# An antibody Fv against a UPF0029 domain protein from Phytophthora kernoviae

The target is a UPF0029 domain-containing protein from Phytophthora kernoviae, a plant pathogen; the stretch used here may be one domain of a longer protein. The binder is an antibody Fv, made of a heavy variable domain (VH) and a light variable domain (VL). Everything below, from the structures to the verdicts on binding, came out of a structure prediction model, and none of it was tested in an assay.

Target sequence: MAIIRRSGVKLGPGGLIRAYGAAAQEVLEQAEIIDKVPTQFLRVRTSFSYVDVVKRACEHFTAEFVSQEFTQDATFTLSVPVHNTTQFVDFVKTKSSGRVEVEEL

Starting design: VH: QVQLQQSGAELVRAGSSVKMSCKASGYTETLEYFNWVKQRPGQGLEWIGYIVLQSGYTSYNEKFKGKTTLTVDRSSSTAYMQLRSLTSEDAAVYFCARNTITFGRGTFYYEESWGQGTTLTVSS VL: DIQMTQTTSSLSASLGDRVTISCRASQDIFNDLNWYQQKPDGTVKLLIYYAKRLESGVPSRFSGSGSGTDYSLTISNLEHEDIATYFCQQLLDGVYTFGGGTKLEIK

Here is the predicted structure of the unmutated complex.
Amino acid sequence: MAIIRRSGVKLGPGGLIRAYGAAAQEVLEQAEIIDKVPTQFLRVRTSFSYVDVVKRACEHFTAEFVSQEFTQDATFTLSVPVHNTTQFVDFVKTKSSGRVEVEEL
Amino acid sequence: QVQLQQSGAELVRAGSSVKMSCKASGYTETLEYFNWVKQRPGQGLEWIGYIVLQSGYTSYNEKFKGKTTLTVDRSSSTAYMQLRSLTSEDAAVYFCARNTITFGRGTFYYEESWGQGTTLTVSS
Amino acid sequence: DIQMTQTTSSLSASLGDRVTISCRASQDIFNDLNWYQQKPDGTVKLLIYYAKRLESGVPSRFSGSGSGTDYSLTISNLEHEDIATYFCQQLLDGVYTFGGGTKLEIK
């Protein structure tokens, strides 16, 4: 299966097939990112001081918030592209001095 | 537009303490940080610390850790800042600012609003 | 602590001008930077968050740019209501540091 990358565009079930056929022509049209990349869930727990680090990591690495719980800590369930997971984890760990906990689900 | 109401101006004797308030109105399923900011006459903005409404979690600028205590009353959506052992250096306008993060599916929304400020005057 | 530097403390410009206010961080802050406007009456308002995102209700003549350690606020088509002091603030390390401010005046 071929993955066609298009800037900022998410394709439905038939779109991937159509986009594969159109890849030879894509040079002549707008470049759009196709959201066909496999994702996985991460559970992230952090003190409230590092919530902004998690938010920025999501922006940088195309992760999405799925759910959250606020108790003594902030706990997030995120959907993160598999190919970005190592970088996401490295980013949050580095910027929090190891205080952000990440669990792959 | 003001959604935060700060308590009125204070004139307080040096050496004593003062407690000022910041009341928010209207909120949803959100995460709320109440930040406090000091501004002395003719000077810039200096961050004091914040408190999280939902948990009571606090973070302080180290300069203010022995000077300030932040608390919240969750039932009234009111944040409090107490300053102790007042000196002339504490005379300033004190702002509260509420940072609200609302989480939706796949995204989040950020909103920040500032109170009008509370003027503190310290008498000798 | 991360230091935020606004080298220009005061700036004069004419109505209709395009002005740029600079802010430099002592280290990479990964766009975790806000811009604030403080009017002469003391009122403070968030203009830009996450370096480039316009806060709701802020005129589109305001824009943010930059990355890494160097950030800018640009005001196009300057109006009288833009007379204010502008502050940057970093939010990366849990200690939220302001820049020293840039006072904007109209000639």

Residues are numbered sequentially along each chain, so antibody positions do not follow a standard antibody scheme.

The target site is mixed in character. One helix carries V51, D52, V53, K55, R56 and E59, placing basic and acidic groups close together. Neighboring strands supply F65, Q68, F70 and F76, a largely greasy surface with a polar residue in it. Loops add G8, V9 and K10 on one side and S47, F48, S49 and Y50 on the other. For the starting design, the model gave no placement on this surface that could be trusted.

## VH Y57L, VL F30L and VL Y50G

The first candidate combined three mutations: Y57L in CDR-H2, F30L in CDR-L1 and Y50G in CDR-L2. Each removed an aromatic ring. With no reliable pose for the starting design, the contacts of the old residues could not be described.

Predicted binding was weaker, and the starting design remained the best so far. The new side chains had no dependable contacts either, so the model does not show why, or which mutation mattered. Losing three rings at once may have cost useful contact surface.

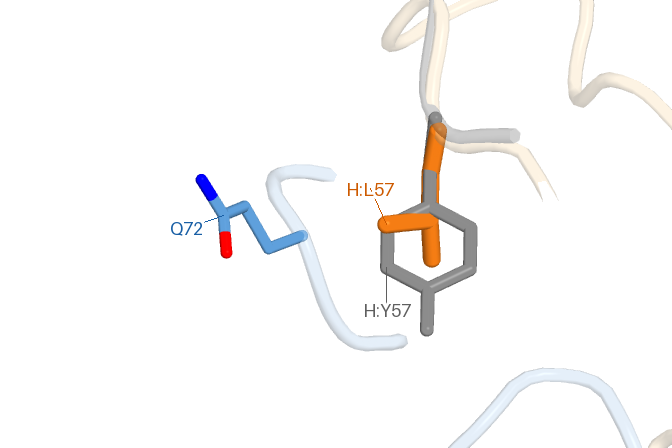
VH Y57L near target residue Q72, with the old side chain in gray, the new one in orange and the target in blue. Each close-up shows one of several predicted models, with close polar atoms joined by dashes; some don't hold up in repeat predictions, and the text doesn't count them.

## VH Y110E

This mutation put an acid in place of an aromatic residue in CDR-H3. What Y110 did beforehand was unknown, again for want of a reliable pose.

The modelled interface improved greatly, and Y110E was carried forward. Now there was a confident pose to read. E110 formed salt bridges with target K10, K55 and R56 and lay along K10 and K55, while its backbone hydrogen-bonded with the backbone of V9 and L11. Target D52, also acidic, sat nearby as a likely small penalty. The probable reason for the gain is charge: a negative side chain suits a cluster of three positive ones.

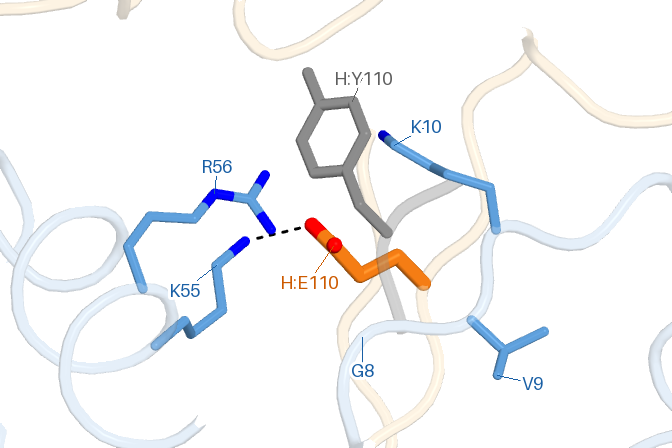
VH Y110E beside target residues G8, V9, K10, K55 and R56.

## VH G106S, T107S and E110Y

All three of these mutations fell in CDR-H3. In the best design so far, G106 paired with target F65 backbone to backbone, T107 hydrogen-bonded to the backbone of target S7, and E110 held its salt bridges to K10, K55 and R56. E110Y restored the starting residue.

The candidate was predicted to destabilize the complex severely, and it was dropped. No trustworthy pose remained, so the new contacts are unknown. Losing the acid among basic residues is a likely contributor, but the three changes cannot be separated here.

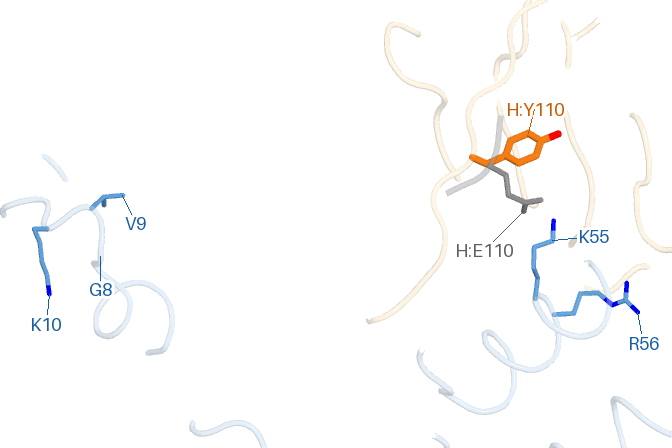
VH E110Y beside target residues G8, V9, K10, K55 and R56.

## VH E110F

Here position 110 changed alone, from the acid that bridged K10, K55 and R56 to phenylalanine, an aromatic residue with no charge or polar group on its side chain.

Predicted affinity decreased sharply, and E110 stayed. The confident pose was lost as well. Because this was a single mutation, the loss belongs to it: phenylalanine cannot answer the positive charges of the target, which probably explains the drop.

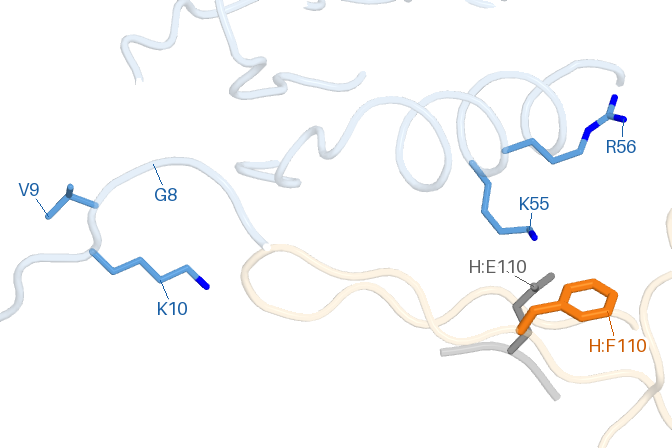
VH E110F beside target residues G8, V9, K10, K55 and R56.

## VH L31Y, Y57Q and T107H

This candidate changed one residue in each heavy-chain CDR. L31, in CDR-H1, nestled against target F48, V51 and F70. Y57, in CDR-H2, lay against F48. T107, in CDR-H3, hydrogen-bonded to the backbone of S7.

The modelled interface deteriorated badly, and the best design so far was unchanged. With no reliable pose to inspect, the damage cannot be assigned to one position. One possibility is that the added polar groups suited the greasy surroundings of F48 poorly.

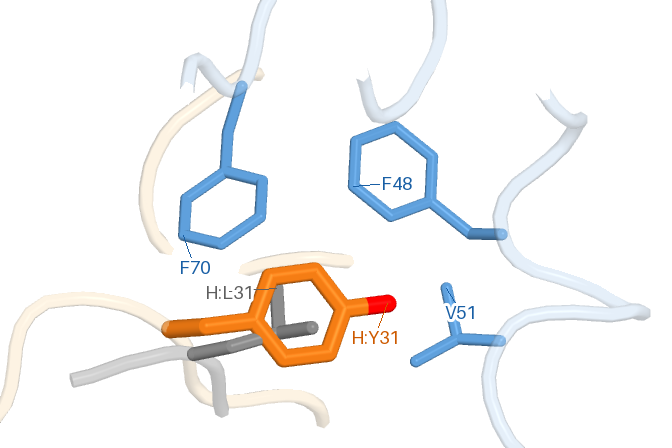
VH L31Y near target residues F48, V51 and F70.

## VH Y109H

Y109, in CDR-H3, rested against target L11 and A19, two nonpolar residues. The mutation replaced it with histidine, which is smaller and more polar.

Predicted binding was far weaker, so Y109 was kept. The binder shifted on the target. H109 hydrogen-bonded to target R5 and touched R5 and A19, but no longer L11, and VH Y50 lost its hydrogen bond to the backbone of target S49. Histidine was probably a poorer match for the nonpolar contacts, and its new hydrogen bond did not make up the difference.

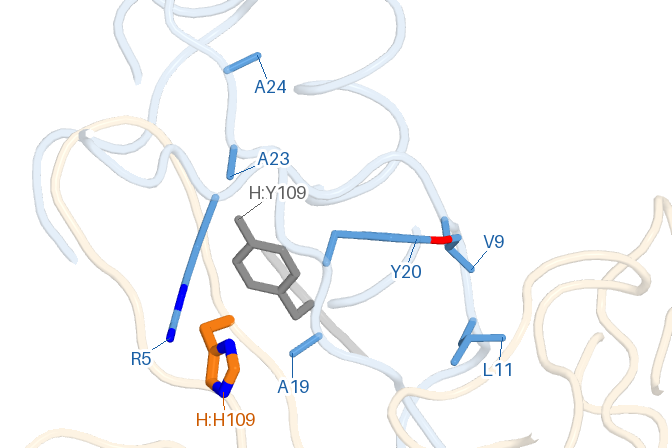
VH Y109H among target residues R5, V9, L11, A19, Y20, A23 and A24.

## VL R53L

On the light chain, R53 in CDR-L2 formed a salt bridge with target E59 while sitting close to target R56, which shares its positive charge. Leucine would remove both the attraction and the repulsion.

The complex was predicted to be strongly destabilized, and R53 stayed in place. No dependable pose survived. The likeliest reading is that the salt bridge with E59 was worth more than relief from R56.

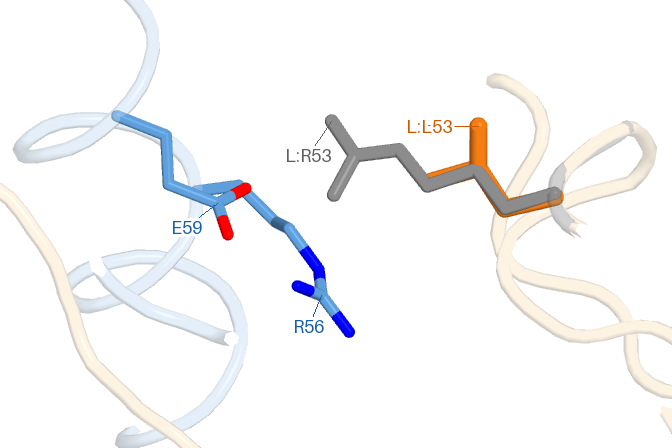
VL R53L near target residues R56 and E59.

## VL D93Y

D93, in CDR-L3, made only glancing contact with target Y50. The mutation exchanged a small acid for a large aromatic residue.

Predicted affinity increased, and D93Y joined the best design so far. Y93 lay against target Y50, V53 and K95, and its side chain hydrogen-bonded to the backbone of K95. The pose moved, at some cost: VH Y50 lost its hydrogen bond to the backbone of S49, and VH F108 lost its contact with S7. The broader surface of tyrosine probably accounts for much of the gain.

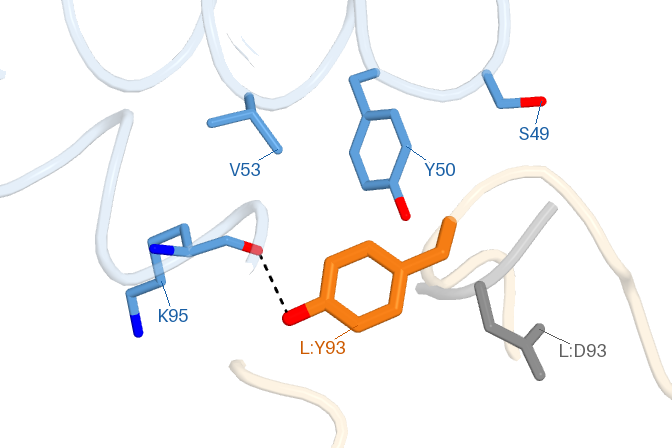
VL D93Y near target residues S49, Y50, V53 and K95.

## VH G104T

G104 sat in CDR-H3 with only slight contact to target F65. Threonine brought a side chain to a position that had none.

The modelled interface became much worse, and glycine was retained. T104 gained little, just a light touch on F65 and V66, while the shifted pose lost the salt bridge between VH E110 and target R56. Extra bulk in a tight part of the loop may have caused the shift.

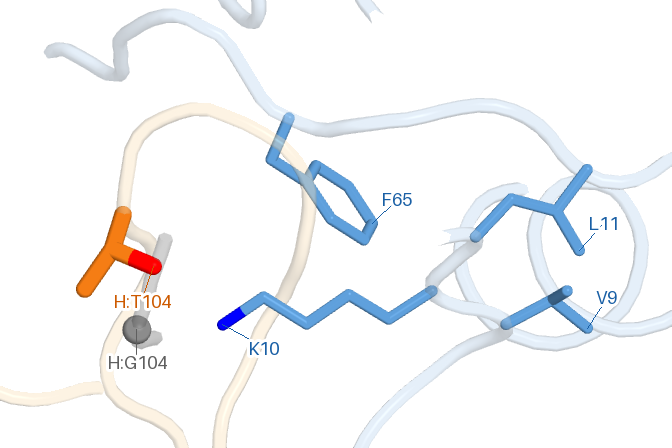
VH G104T near target residues V9, K10, L11 and F65.

## VL D32N

D32, in CDR-L1, lay close to target D52, a pairing of two negative charges. Asparagine is almost the same size but neutral.

Predicted binding was far weaker, and D32 remained for the time being. The confident pose disappeared. This result runs against simple charge reasoning, since removing a repulsion ought to help, and the contacts do not explain it.

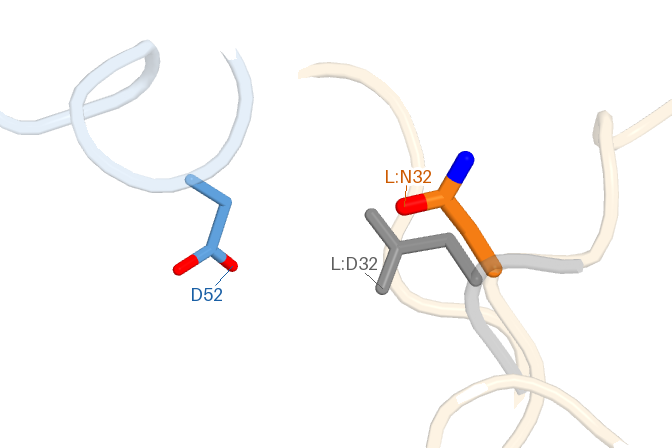
VL D32N near target residue D52.

## VL L91D

L91, in CDR-L3, had no lasting contact with the target. The mutation replaced a greasy side chain with an acidic one.

Predicted affinity decreased, and L91 was kept. D91 ended up near target D52, where like charges probably repel. Other contacts rearranged as the pose shifted: VL D32 left the neighborhood of D52 and formed a salt bridge with R56, and VH E111 came to rest on I3, but VH E110 lost its own salt bridge with R56.

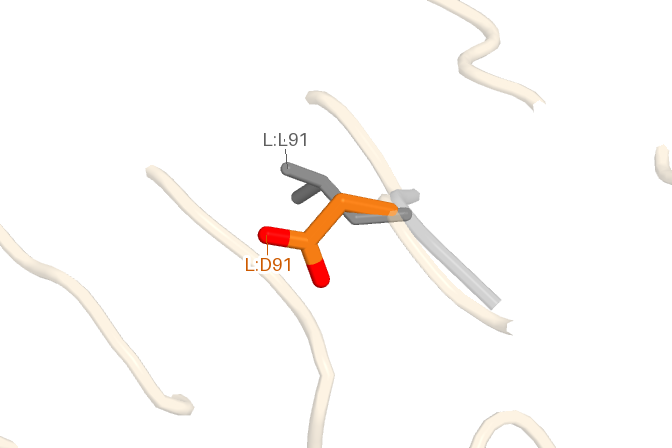
VL L91D, with no target residue close enough to be drawn.

## VH F103L

F103, in CDR-H3, sat among target F65, Q68, F70 and F76. Leucine is also greasy, but it is smaller and has no ring.

The mutation was predicted to destabilize the complex strongly, and F103 stayed. L103 still touched F65, Q68 and F76 but lost F70, and the pose shifted. A smaller side chain probably filled this aromatic surface less well.

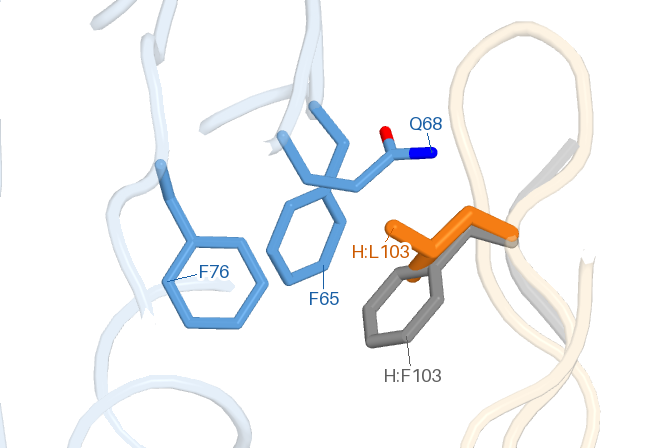
VH F103L near target residues F65, Q68 and F76.

## VH E110Y

Position 110 came up again, this time as a lone change to tyrosine in a design that now carried VL Y93. In this pose E110 formed salt bridges with target R6, K55 and R56, and its backbone paired with that of R5.

The modelled interface deteriorated severely, and the acid was kept. Y110 made only faint contact with K55. The shifted pose did gain a hydrogen bond from the backbone of VL F30 to R56, and VL R53 moved away from R56, but neither rescued the candidate. As with phenylalanine, the missing negative charge is the likely reason.

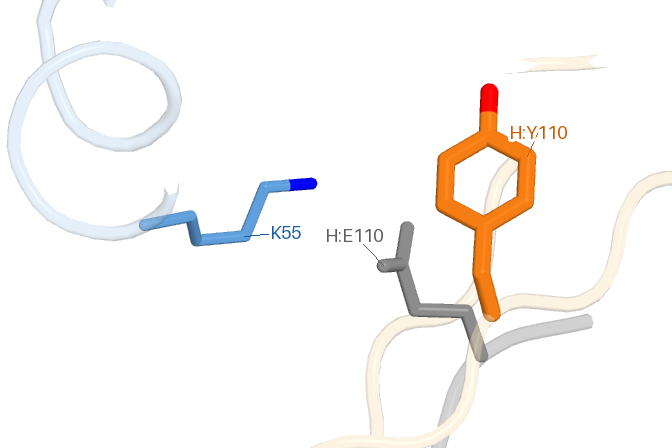
VH E110Y near target residue K55.

## VL E55Q

E55, in CDR-L2, had no lasting contact with the target. Glutamine keeps its size and drops the charge.

Predicted binding was essentially level, and the best design so far kept E55. The pose shifted somewhat, yet Q55 made no lasting contact either, which fits the flat result.

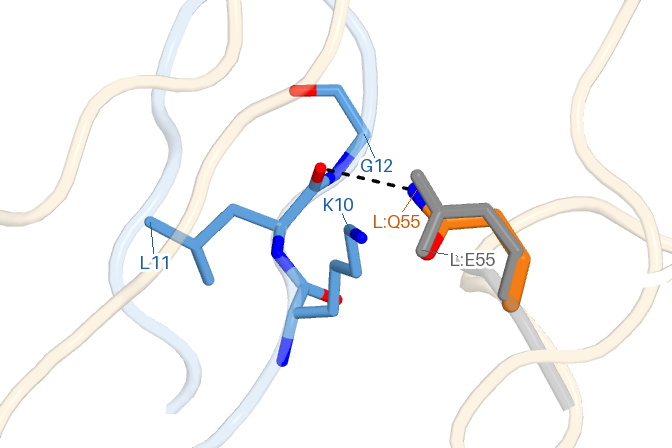
VL E55Q near target residues K10, L11 and G12.

## VH N99R, VL D32N and VL L91D

This candidate joined a new mutation in CDR-H3, N99R, to the two light-chain mutations already tried singly. N99 and L91 had no lasting target contacts, and D32 sat near target D52.

The combination was predicted to stabilize the complex, and all three mutations were carried forward. R99 and N32 made no lasting contacts, while D91 again lay near D52. Elsewhere, VH E29 gained a hydrogen bond to target Q68, and VH Q54 came to rest against F70. Those gains may have helped, but the direct contacts do not explain why the set succeeded. N99R was never tried alone, so it cannot be given the credit.

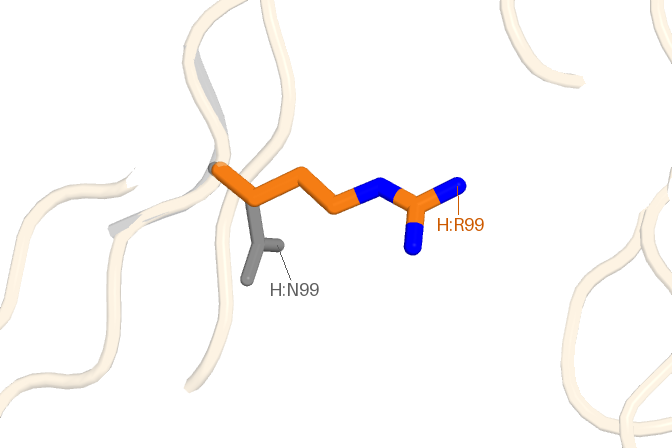
VH N99R, with no target residue close enough to be drawn.

## VL K52N

K52, in CDR-L2, was another residue without a lasting target contact. Asparagine is shorter and uncharged.

Predicted affinity barely changed, and K52 was retained. N52 also stayed clear of the target. The pose moved and VH E29 lost its hydrogen bond to Q68, apparently with little overall effect.

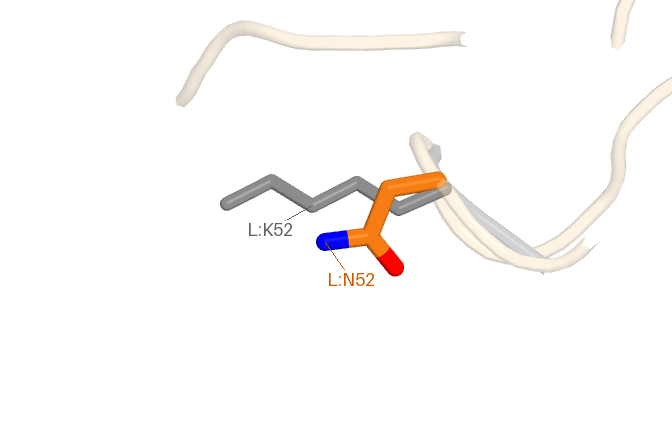
VL K52N, with no target residue close enough to be drawn.

## VH F103Y

F103 still sat among target F65, Q68, F70 and F76. Tyrosine preserves the ring and adds a hydroxyl group.

The modelled interface deteriorated, and F103 was kept. Y103 touched the same four residues, though VH E29 again lost its hydrogen bond to Q68. Since the ring and its contacts remained, the added polar group in mostly greasy surroundings is a plausible cause.

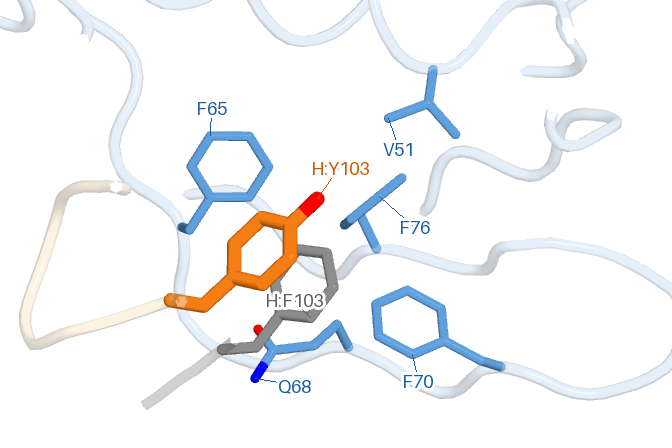
VH F103Y near target residues V51, F65, Q68, F70 and F76.

## The best design overall

The overall best was the design carrying VH N99R and Y110E with VL D32N, L91D and D93Y. Its predicted binding was far stronger than that of the starting design, and its modelled pose was confident.

Final design: VH: QVQLQQSGAELVRAGSSVKMSCKASGYTETLEYFNWVKQRPGQGLEWIGYIVLQSGYTSYNEKFKGKTTLTVDRSSSTAYMQLRSLTSEDAAVYFCARRTITFGRGTFYEEESWGQGTTLTVSS VL: DIQMTQTTSSLSASLGDRVTISCRASQDIFNNLNWYQQKPDGTVKLLIYYAKRLESGVPSRFSGSGSGTDYSLTISNLEHEDIATYFCQQDLYGVYTFGGGTKLEIK

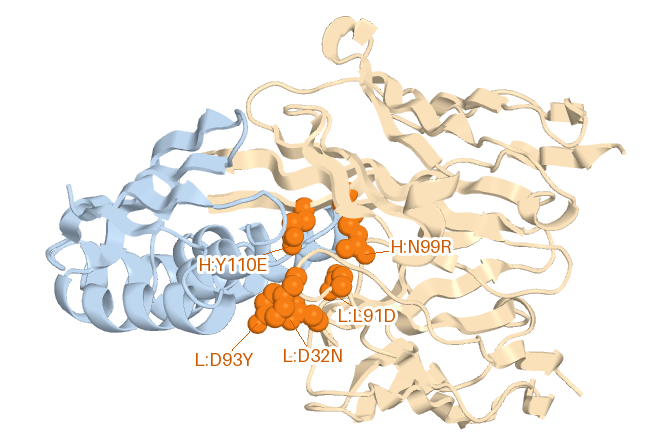
The whole final complex, with the target in pale blue, the binder in pale orange and the side chains that differ from the start as orange spheres.

## What this target wants from a binder

The predictions favor a negative side chain at VH 110, facing the basic patch around target K10, K55 and R56. Glutamate was preferred there over both tyrosine and phenylalanine. In the final pose it bridges K55 and lies along K10, despite having D52 nearby.

They also favor a large, fully nonpolar ring at VH 103, against F65, Q68, F70 and F76. Leucine and tyrosine both fell short, leucine by more. At VH 109, tyrosine was preferred to histidine, and at VH 104 glycine was preferred to threonine.

Around target F48, the final pose relies on VH L31, Y33, V52, S55 and Y57. Keeping L31 and Y57 seems prudent, although they were changed only alongside other residues. The same doubt applies to VH G106 and T107, which reach the backbone of F65 and G8.

On the light chain, the predictions favor a positive residue at VL 53 to pair with E59, and a tyrosine at VL 93 to cover Y50, V53 and K95. VL 32 and 91 depend on context: D32N and L91D each hurt alone, yet both belonged to a combination that helped. VL 52 and 55 tolerated the changes tried.

What to avoid, then, is an uncharged aromatic residue at VH 110, lost ring size or added polarity at VH 103, extra bulk at VH 104, and loss of the positive charge at VL 53.